# Walking a nanobody across the face of a YCII-related domain

The target was a YCII-related domain-containing protein from Cyanobacteriota; the sequence shown may be only one domain of it.

Target sequence: MPWFIKRETLRCSGAKMRQTIAEHHDWVHRLRAEGVSISSGYLVDGQGTPGGGGLLLLQASDYRSAEALILQDPMVRSGQVDWQLHQWVAAVGQLNAT

The binder was a nanobody, a single antibody domain that reaches its target mainly through three loops, CDR1, CDR2 and CDR3.

Starting binder sequence: QVQLQESGGGLVQAGGSLRLSCAASGSVSGFRMMTWYRQAPGKQREWVATMTNGGLTNYASSVEGRFTLSRDNAKNTVYLQMNSLKPEDTAVYYCNLRRSNRGYWGQGTQVTVSS

The two are predicted to dock like this:
């Protein structure tokens, strides 16, 4: 099953997004309980400083199916993130996210 | 590049109807999805409805059965038909168009529903 990457950056301060982030984590937990391969995190620099934005890794049957899942994401529904969705196509190795 | 303009907002009594338009300066035939959001004063922005380029539509539960999306590719415009309006629908309505993995926002149109 293909892997997809959703990158996002906030359009507003992170302090205003605390509740939405919590809802996002709950949504990811529910999908995982349903058997969806999905993981959520954020990106830090070489000093461990946040600011690289959010990263969501998910499996779906195709790009359209991944988009349908992303439309449910509380972060996306808030209208407060800019986001991009790409398929990760393995050239060497494989993702093993559990 | 792509510029979006919402229109069709205004003041309407409860139970009334409005039709919002989101007009794009570029072609809407190249979009992947068009989404309406709304934001009432003092509240978080919320998702209202999404249309994909394949014509599939999804609605928030609070508006399902009352609001309908449609498009006119010749006019580069997506419409939101709002029927059976309630005071709780009062908000600024924004459209967002996604093309080539990039989203574009309009400036919003005010909808006010009086009781």

Residues are numbered sequentially along each chain, not by an antibody scheme. Nobody measured binding here: the structures and the effects described all came from a structure prediction model, and whether any of these designs really binds is unknown.

In the starting model, the nanobody lay across a helical surface of the target and the edge of a neighbouring strand. From CDR1, binder Arg32 stacked against target Tyr63 and formed a salt bridge with target Glu67, while Met33 rested on Glu67 and Leu71. Thr50 of CDR2 also met Leu71. In CDR3, the side chain of Arg98 hydrogen-bonded to the backbone of target Trp83 and lay against that residue, and Asn101 reached Gln84, Leu85 and His86. The framework helped too: Tyr37 hydrogen-bonded to the backbone of Val76, Trp47 paired with Arg77 through backbone atoms, and Trp105 covered Arg11.

Each trial below altered the incumbent, meaning the best design up to that point.

## 1. Trial 1: R98K

The complex formed by the target and the binder bearing R98K was predicted to be looser than with the incumbent. The mutation sat in CDR3, where Arg98 had hydrogen-bonded to the backbone of target Trp83 and packed against its side chain. With lysine, the model gave no placement reliable enough to read contacts from. Lysine keeps the positive charge but has fewer hydrogen-bonding groups than arginine, which may be why it was a poor substitute. The starting design remained the incumbent.

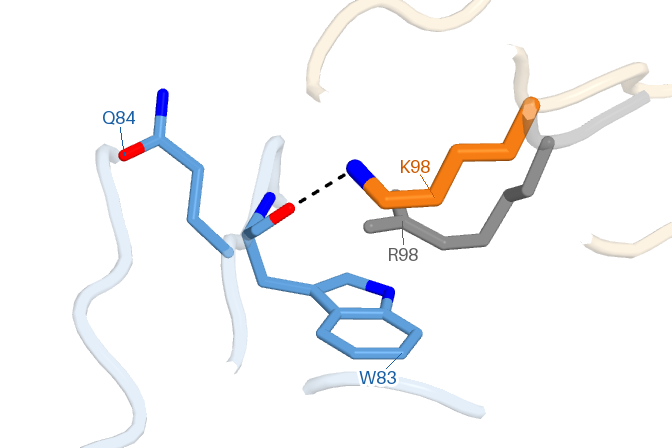
Close-up of R98K beside target residues Trp83 and Gln84, with the old side chain in gray, the new one in orange and the target's residues in blue. These views use one predicted model apiece and draw its polar contacts as dashes; a bond that most other predictions lack is treated as absent in the text.

## 2. Trial 2: G54S/N101F

With G54S/N101F in place, the target was predicted to be engaged better than by the incumbent. Gly54, in CDR2, had made no steady contact; Ser54 hydrogen-bonded through its backbone to target Arg64. In CDR3, Asn101 gave up its hydrogen bonds to Leu85 and His86, and Phe101 instead lay against Asp82, Trp83 and Gln84, pairing with Trp83 backbone to backbone. The whole pose shifted: Leu56 now met Ala68, Trp105 left Arg11, and Arg102 came near Arg11, a pairing of like charges. Phenylalanine's larger nonpolar surface probably suited this patch, though the two mutations were not separated. Both were carried forward.

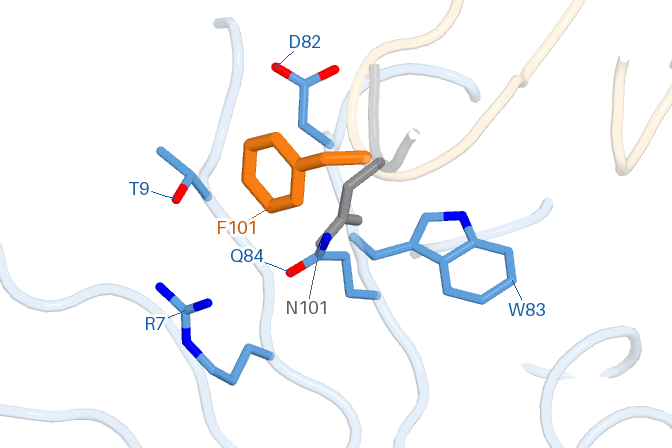
Close-up of N101F near target residues Arg7, Thr9, Asp82, Trp83 and Gln84, with the old binder laid onto the new pose.

## 3. Trial 3: N58D/S100H/G103V

Adding N58D/S100H/G103V to the binder was predicted to make binding much weaker. Asn58, in CDR2, had only grazed target Leu71 and Arg77. In CDR3, Ser100 had lightly touched Trp83 and Gln84, while Gly103 had hydrogen-bonded through its backbone to Arg11. The model could not place the triple variant with confidence, so its new contacts are unknown. Aspartate's charge would be a poor match for nonpolar Leu71, but nothing here shows which of the three mutations did the harm. The incumbent kept Asn58, Ser100 and Gly103.

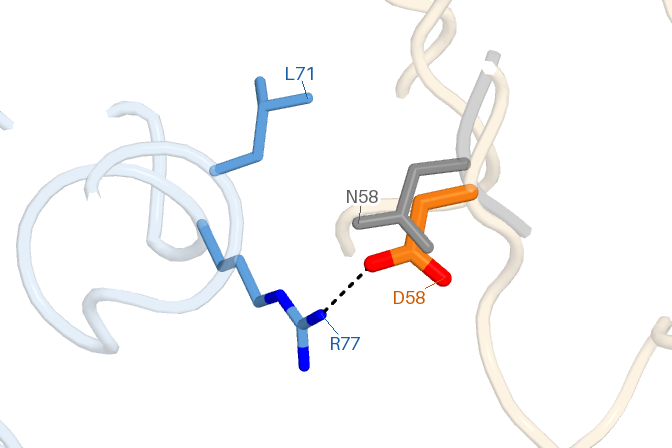
Close-up of N58D near target residues Leu71 and Arg77.

## 4. Trial 4: R98Y

In the R98Y variant, the binder's hold on the target was predicted to be much weaker. The incumbent's Arg98 still hydrogen-bonded to the backbone of target Trp83 and packed on that residue. With tyrosine there, the model lost its confidence in how the two proteins met. Tyrosine is aromatic and can hydrogen-bond, but it lacks arginine's positive charge, and that may have mattered more than the ring it offered to Trp83. Arg98 was retained.

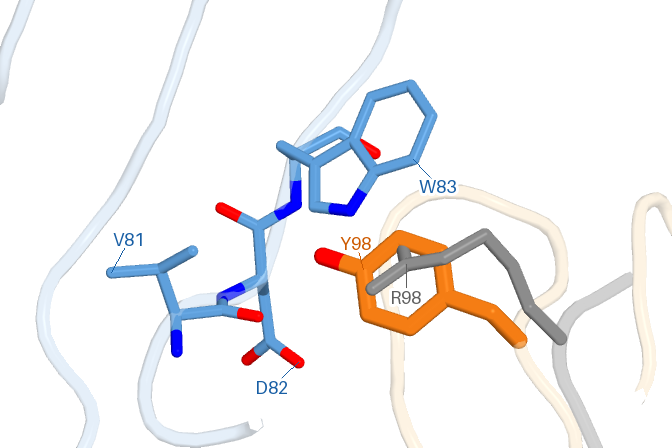
Close-up of R98Y near target residues Val81, Asp82 and Trp83, with the variant laid onto the earlier design's pose.

## 5. Trial 5: S54R/F101L

The complex formed by the target and the binder bearing S54R/F101L was predicted to be much looser than with the incumbent. In CDR2, Ser54 had offered a backbone hydrogen bond to target Arg64. In CDR3, Phe101 had covered Asp82, Trp83 and Gln84 and paired with the backbone of Trp83. No dependable pose emerged for the double variant. An arginine at position 54 would bring a second positive charge towards Arg64, a likely source of repulsion, but the loss of the aromatic ring at 101 could have contributed just as well. Neither mutation was kept.

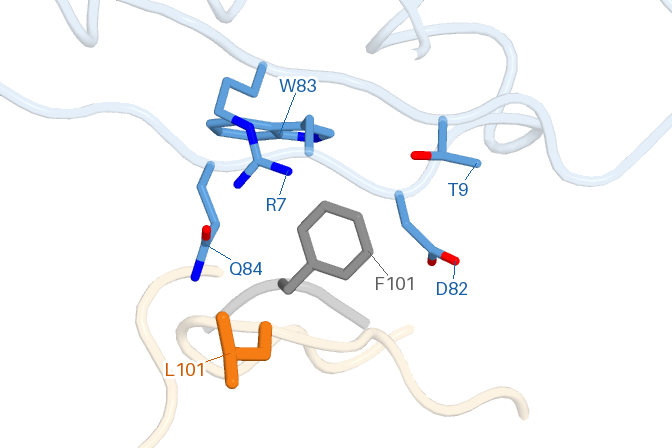
Close-up of F101L near target residues Arg7, Thr9, Asp82, Trp83 and Gln84, with the variant laid onto the earlier design's pose.

## 6. Trial 6: R32L/L56W/F101Y

With R32L/L56W/F101Y in place, the target was predicted to be engaged far worse than by the incumbent. In CDR1, Arg32 had hydrogen-bonded to target Tyr63 and formed a salt bridge with Glu67. In CDR2, Leu56 had rested on Arg64 and Ala68, and in CDR3, Phe101 had covered the stretch from Asp82 to Gln84. The variant's pose was too uncertain to interpret. Leucine cannot pair with the negative charge of Glu67, which is a plausible part of the loss, but the trial cannot divide the blame among three mutations. The incumbent stood.

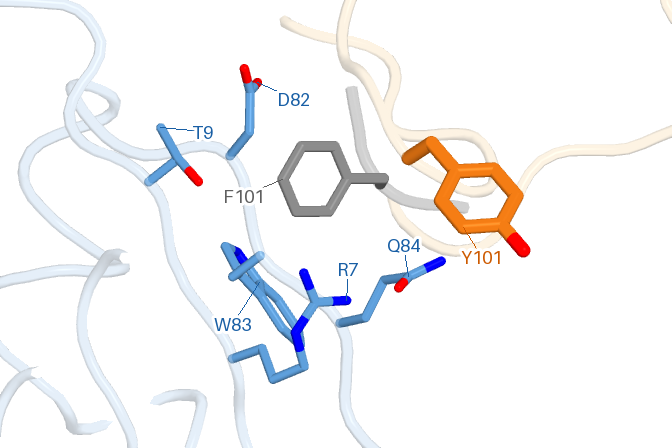
Close-up of F101Y near target residues Arg7, Thr9, Asp82, Trp83 and Gln84, with the variant laid onto the earlier design's pose.

## 7. Trial 7: N58M

Adding N58M to the binder was predicted to make binding tighter. Asn58, in CDR2, had no more than brushed target Leu71 and Arg77, whereas Met58 settled against Leu71. Elsewhere, Phe101 gained a contact with Arg7. Since this was a single mutation, the predicted gain belongs to it, and the likely reason is simple: a longer, nonpolar side chain suits a leucine better than a polar asparagine does. Met58 joined the incumbent.

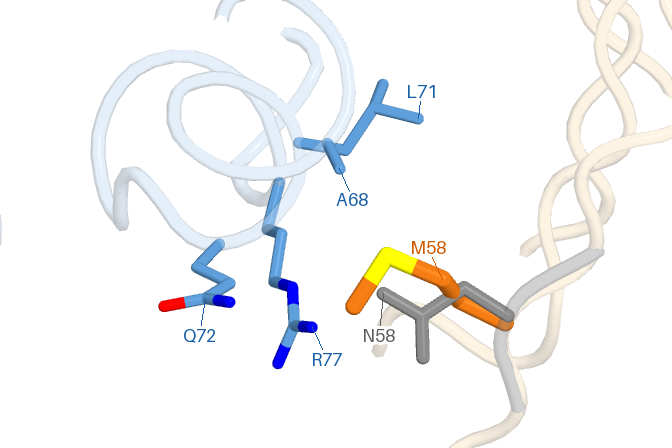
Close-up of N58M near target residues Ala68, Leu71, Gln72 and Arg77.

## 8. Trial 8: M33S/N53S

In the M33S/N53S variant, the binder's hold on the target was predicted to be weaker. Met33, in CDR1, had been packed against target Leu71 and Trp83; Ser33 made no steady contact. Position 53, in CDR2, touched nothing before or after. The pose moved as well: Phe101 reached His86 and Trp105 returned to Arg11, but Tyr37 lost hydrogen bonds to the backbones of Arg77 and Gly79, and Leu56 came away from Ala68. Small, polar serine could not replace the nonpolar surface of methionine, which may explain the drop. The incumbent kept Met33 and Asn53.

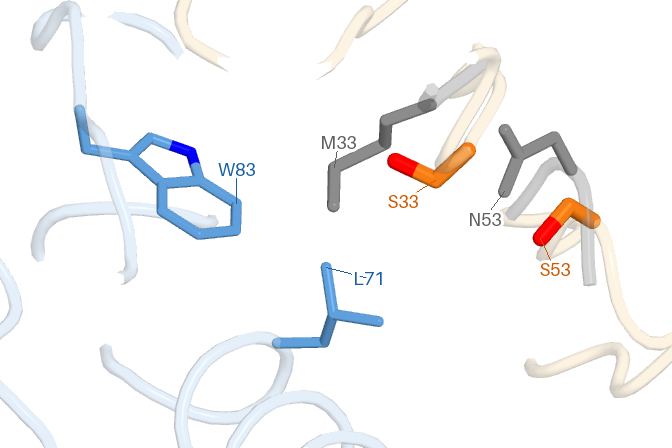
Close-up of M33S and N53S, with target residues Leu71 and Trp83.

## 9. Trial 9: M33S/N53S/R99I

The complex formed by the target and the binder bearing M33S/N53S/R99I was predicted to be tighter than with the incumbent. Ser33 only grazed target Leu71, and position 53 remained out of contact. Position 99, in CDR3, touched nothing either as arginine or as isoleucine. Tyr37 and Leu56 lost the same contacts as in the previous trial, but Arg32 now packed on Tyr63 and Glu67 and formed a salt bridge with Glu67. The two trials differ only by R99I, so that mutation turned a predicted loss into a gain, at least alongside the two serines. Its own contacts do not explain how. All three mutations were carried forward.

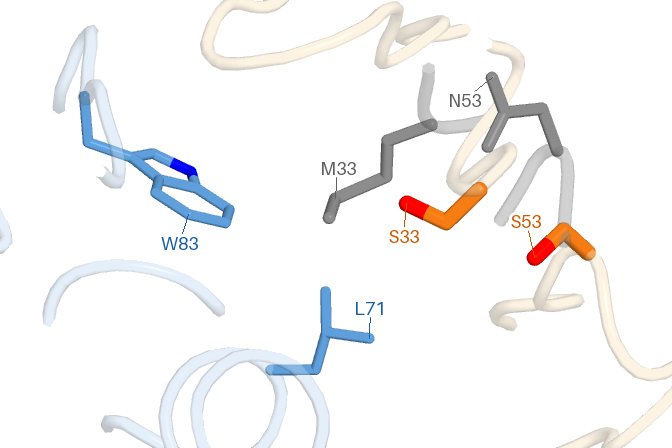
Close-up of M33S and N53S in the variant that also carries R99I, with target residues Leu71 and Trp83.

## 10. Trial 10: R32N/M58Q/G103V

With R32N/M58Q/G103V in place, the target was predicted to be engaged far worse than by the incumbent. Asn32 merely skimmed target Tyr63 and Glu67, and the salt bridge was gone. Gln58 stayed on Leu71 and added hydrogen bonds to Arg77 and to the backbone of Ala68, while Val103 packed on Asp82 and Gln84. Several CDR2 residues gained contacts too, but Ser100 lost its backbone hydrogen bond to Tyr63 and Phe101 its backbone pairing with Leu85. New contacts evidently did not make up for the losses. Neutral asparagine cannot replace arginine's charge opposite Glu67, a likely factor, though not one this trial isolates. The incumbent was unchanged.

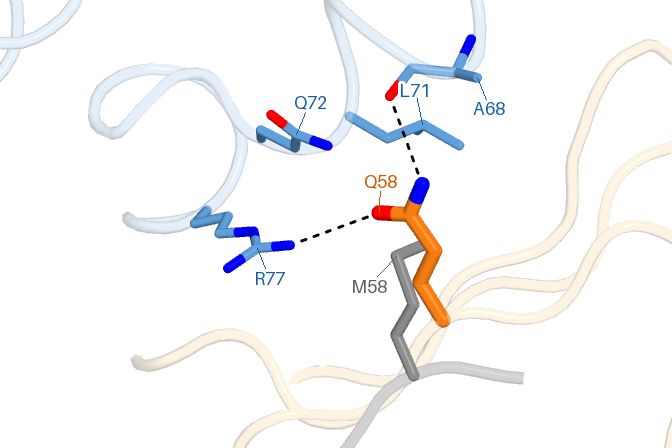
Close-up of M58Q near target residues Ala68, Leu71, Gln72 and Arg77.

## 11. Trial 11: S100G

Adding S100G to the binder was predicted to make binding weaker. Ser100, in CDR3, had hydrogen-bonded to target Tyr63 through its backbone, not its side chain. Gly100 came only loosely near Tyr63, and neighbouring Phe101 lost its backbone pairing with Leu85. Ser54 did gain a contact with Arg64. Glycine makes a chain more flexible, so this stretch of the loop may have been held less firmly in place. Ser100 stayed.

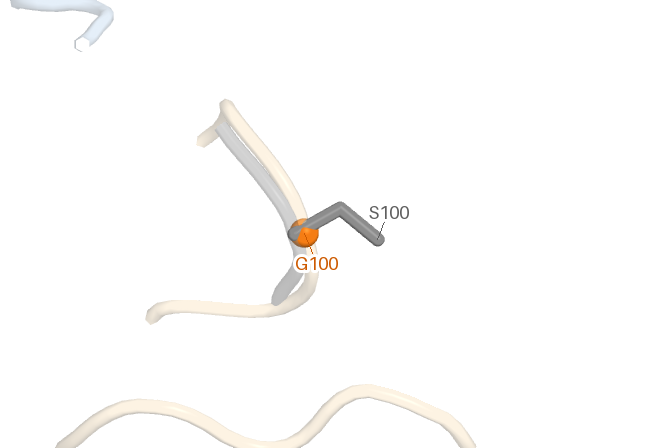
Close-up of S100G, with no target residue close enough to be drawn.

## 12. Trial 12: R98W

In the R98W variant, the binder's hold on the target was predicted to be much weaker. Arg98 had kept its hydrogen bond to the backbone of target Trp83 and its packing against that residue. With tryptophan, no trustworthy arrangement of the complex was found. Tryptophan is large and aromatic but uncharged, so bulk beside Trp83 was apparently no replacement for what arginine supplied. Arg98 was kept.

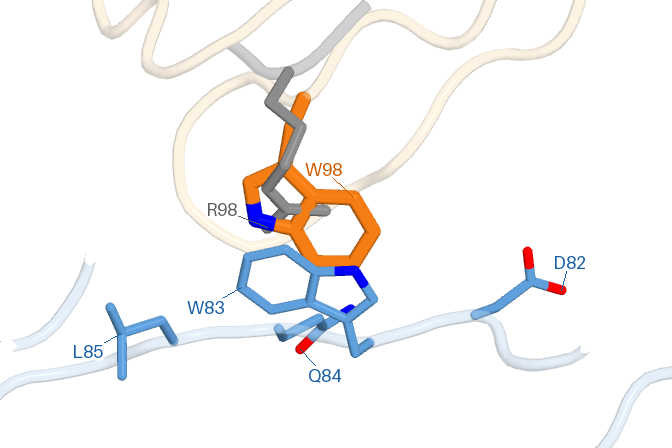
Close-up of R98W near target residues Asp82, Trp83, Gln84 and Leu85, with the variant laid onto the earlier design's pose.

## 13. Trial 13: R98Q/F101N

The complex formed by the target and the binder bearing R98Q/F101N was predicted to be much looser than with the incumbent. Both mutations lay in CDR3. Arg98 had held the backbone of target Trp83, and Phe101 had packed on Gln84 and His86 while pairing with the backbone of Leu85. The model offered no firm pose for the variant. Glutamine can hydrogen-bond but carries no charge, which may have counted against it; the return of asparagine at 101 is an equally possible cause. The incumbent kept both residues.

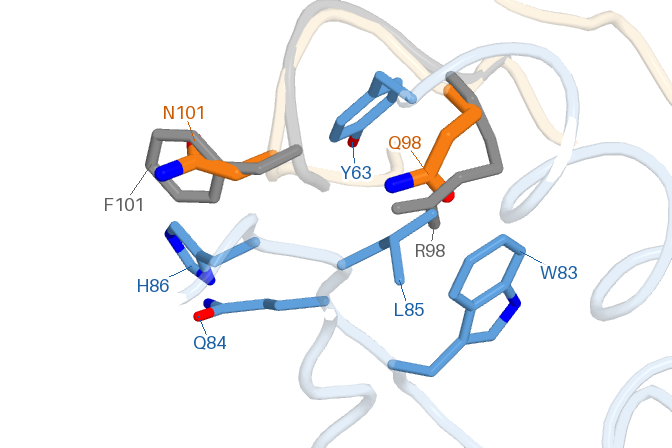
Close-up of R98Q and F101N near target residues Tyr63, Trp83, Gln84, Leu85 and His86, with the variant laid onto the earlier design's pose.

## 14. Trial 14: S33E

With S33E in place, the target was predicted to be engaged far worse than by the incumbent. Ser33, in CDR1, had barely met target Leu71. Glu33 packed on Leu71 but also came close to Glu67. Arg98 turned to Tyr63 and Glu67, giving up its hydrogen bond to the backbone of Trp83, and Trp47 lost its backbone pairing with Arg77. Two negative charges close together repel, the likeliest reason for the drop. Ser33 remained.

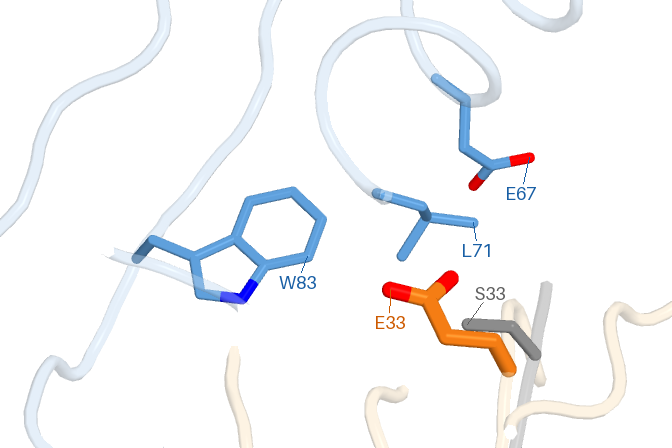
Close-up of S33E near target residues Glu67, Leu71 and Trp83.

## 15. Trial 15: M34A

Adding M34A to the binder was predicted to make binding much tighter. Position 34, in CDR1, had no steady contact with the target as methionine or as alanine, so any effect was indirect. Arg98 added a salt bridge with target Glu67 while keeping its hold on Trp83, and Ser54 packed on Arg64. Met58 moved from Leu71 to Gln72, while Gln44 lost a hydrogen bond to the backbone of Lys16 and Trp47 its backbone pairing with Arg77. The smaller alanine may have let the surrounding loops settle differently, but the contacts alone do not prove it. Ala34 entered the incumbent.

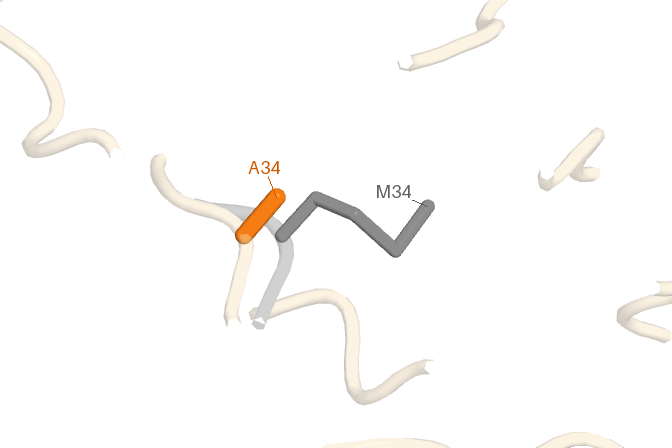
Close-up of M34A, with no target residue close enough to be drawn.

## 16. Trial 16: R98L

In the R98L variant, the binder's hold on the target was predicted to be much weaker. Arg98 was by now doing three jobs: a salt bridge with target Glu67, a hydrogen bond to the backbone of Trp83, and packing against Trp83. With leucine, the model again had no confidence in the pose. Leucine can neither carry a charge nor hydrogen-bond through its side chain, which fits the large predicted loss. The incumbent stood.

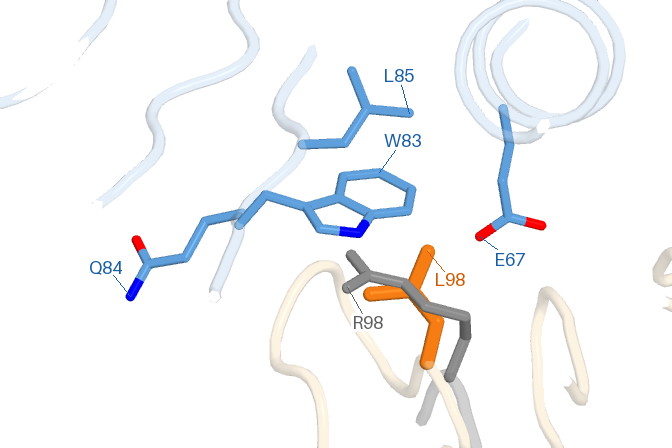
Close-up of R98L near target residues Glu67, Trp83, Gln84 and Leu85, with the variant laid onto the earlier design's pose.

## The design that remained

The best design overall was the one reached with M34A. It carried M33S, M34A, N53S, G54S, N58M, R99I and N101F, and was predicted to bind much more tightly than the starting nanobody.

Final binder sequence: QVQLQESGGGLVQAGGSLRLSCAASGSVSGFRSATWYRQAPGKQREWVATMTSSGLTMYASSVEGRFTLSRDNAKNTVYLQMNSLKPEDTAVYYCNLRISFRGYWGQGTQVTVSS

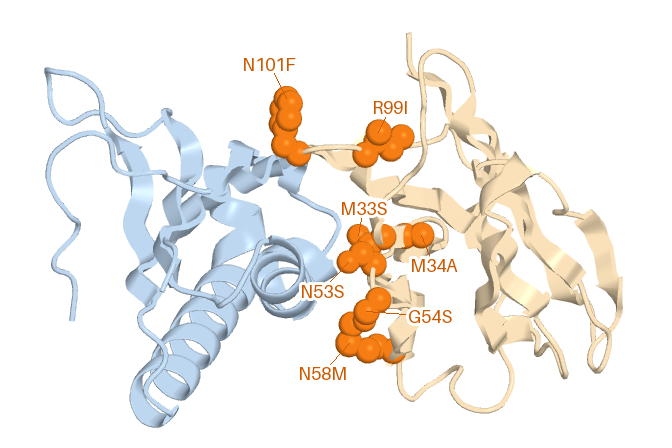
The whole final complex, with the target in pale blue, the binder in pale orange and the side chains that differ from the start as orange spheres.

## What this target wants from a binder

The predictions favor a positive charge facing target Glu67 and a firm grip on Trp83. Arg98 served both in the final model, and it was the most thoroughly tested position: lysine, tyrosine, tryptophan and leucine each lost when tried alone, and glutamine lost alongside another mutation. Arginine is the clear choice there. Arg32 also paired with Glu67, and both variants that replaced it fared far worse, though always with other mutations present.

At position 33, negative charge is best avoided, as glutamate showed by itself. Serine there is favored only with R99I in place. Position 34 favored small alanine despite making no direct contact, a reminder that residues behind the interface can matter.

Near Leu71 and Gln72, position 58 favored methionine over asparagine; aspartate and glutamine appeared only in losing combinations. At position 101, phenylalanine arrived in a winning pair, and leucine, tyrosine and asparagine each sat in losing groups, so an aromatic, nonpolar residue is a reasonable but unisolated preference. Serine is favored over glycine at 100. Valine at 103 and arginine at 54 are doubtful choices, each having been seen only among losing combinations.

The broader lesson is to protect the charged and backbone-directed contacts first, then add nonpolar surface where the target is nonpolar. Extra contacts elsewhere did not reliably rescue a design that had lost them.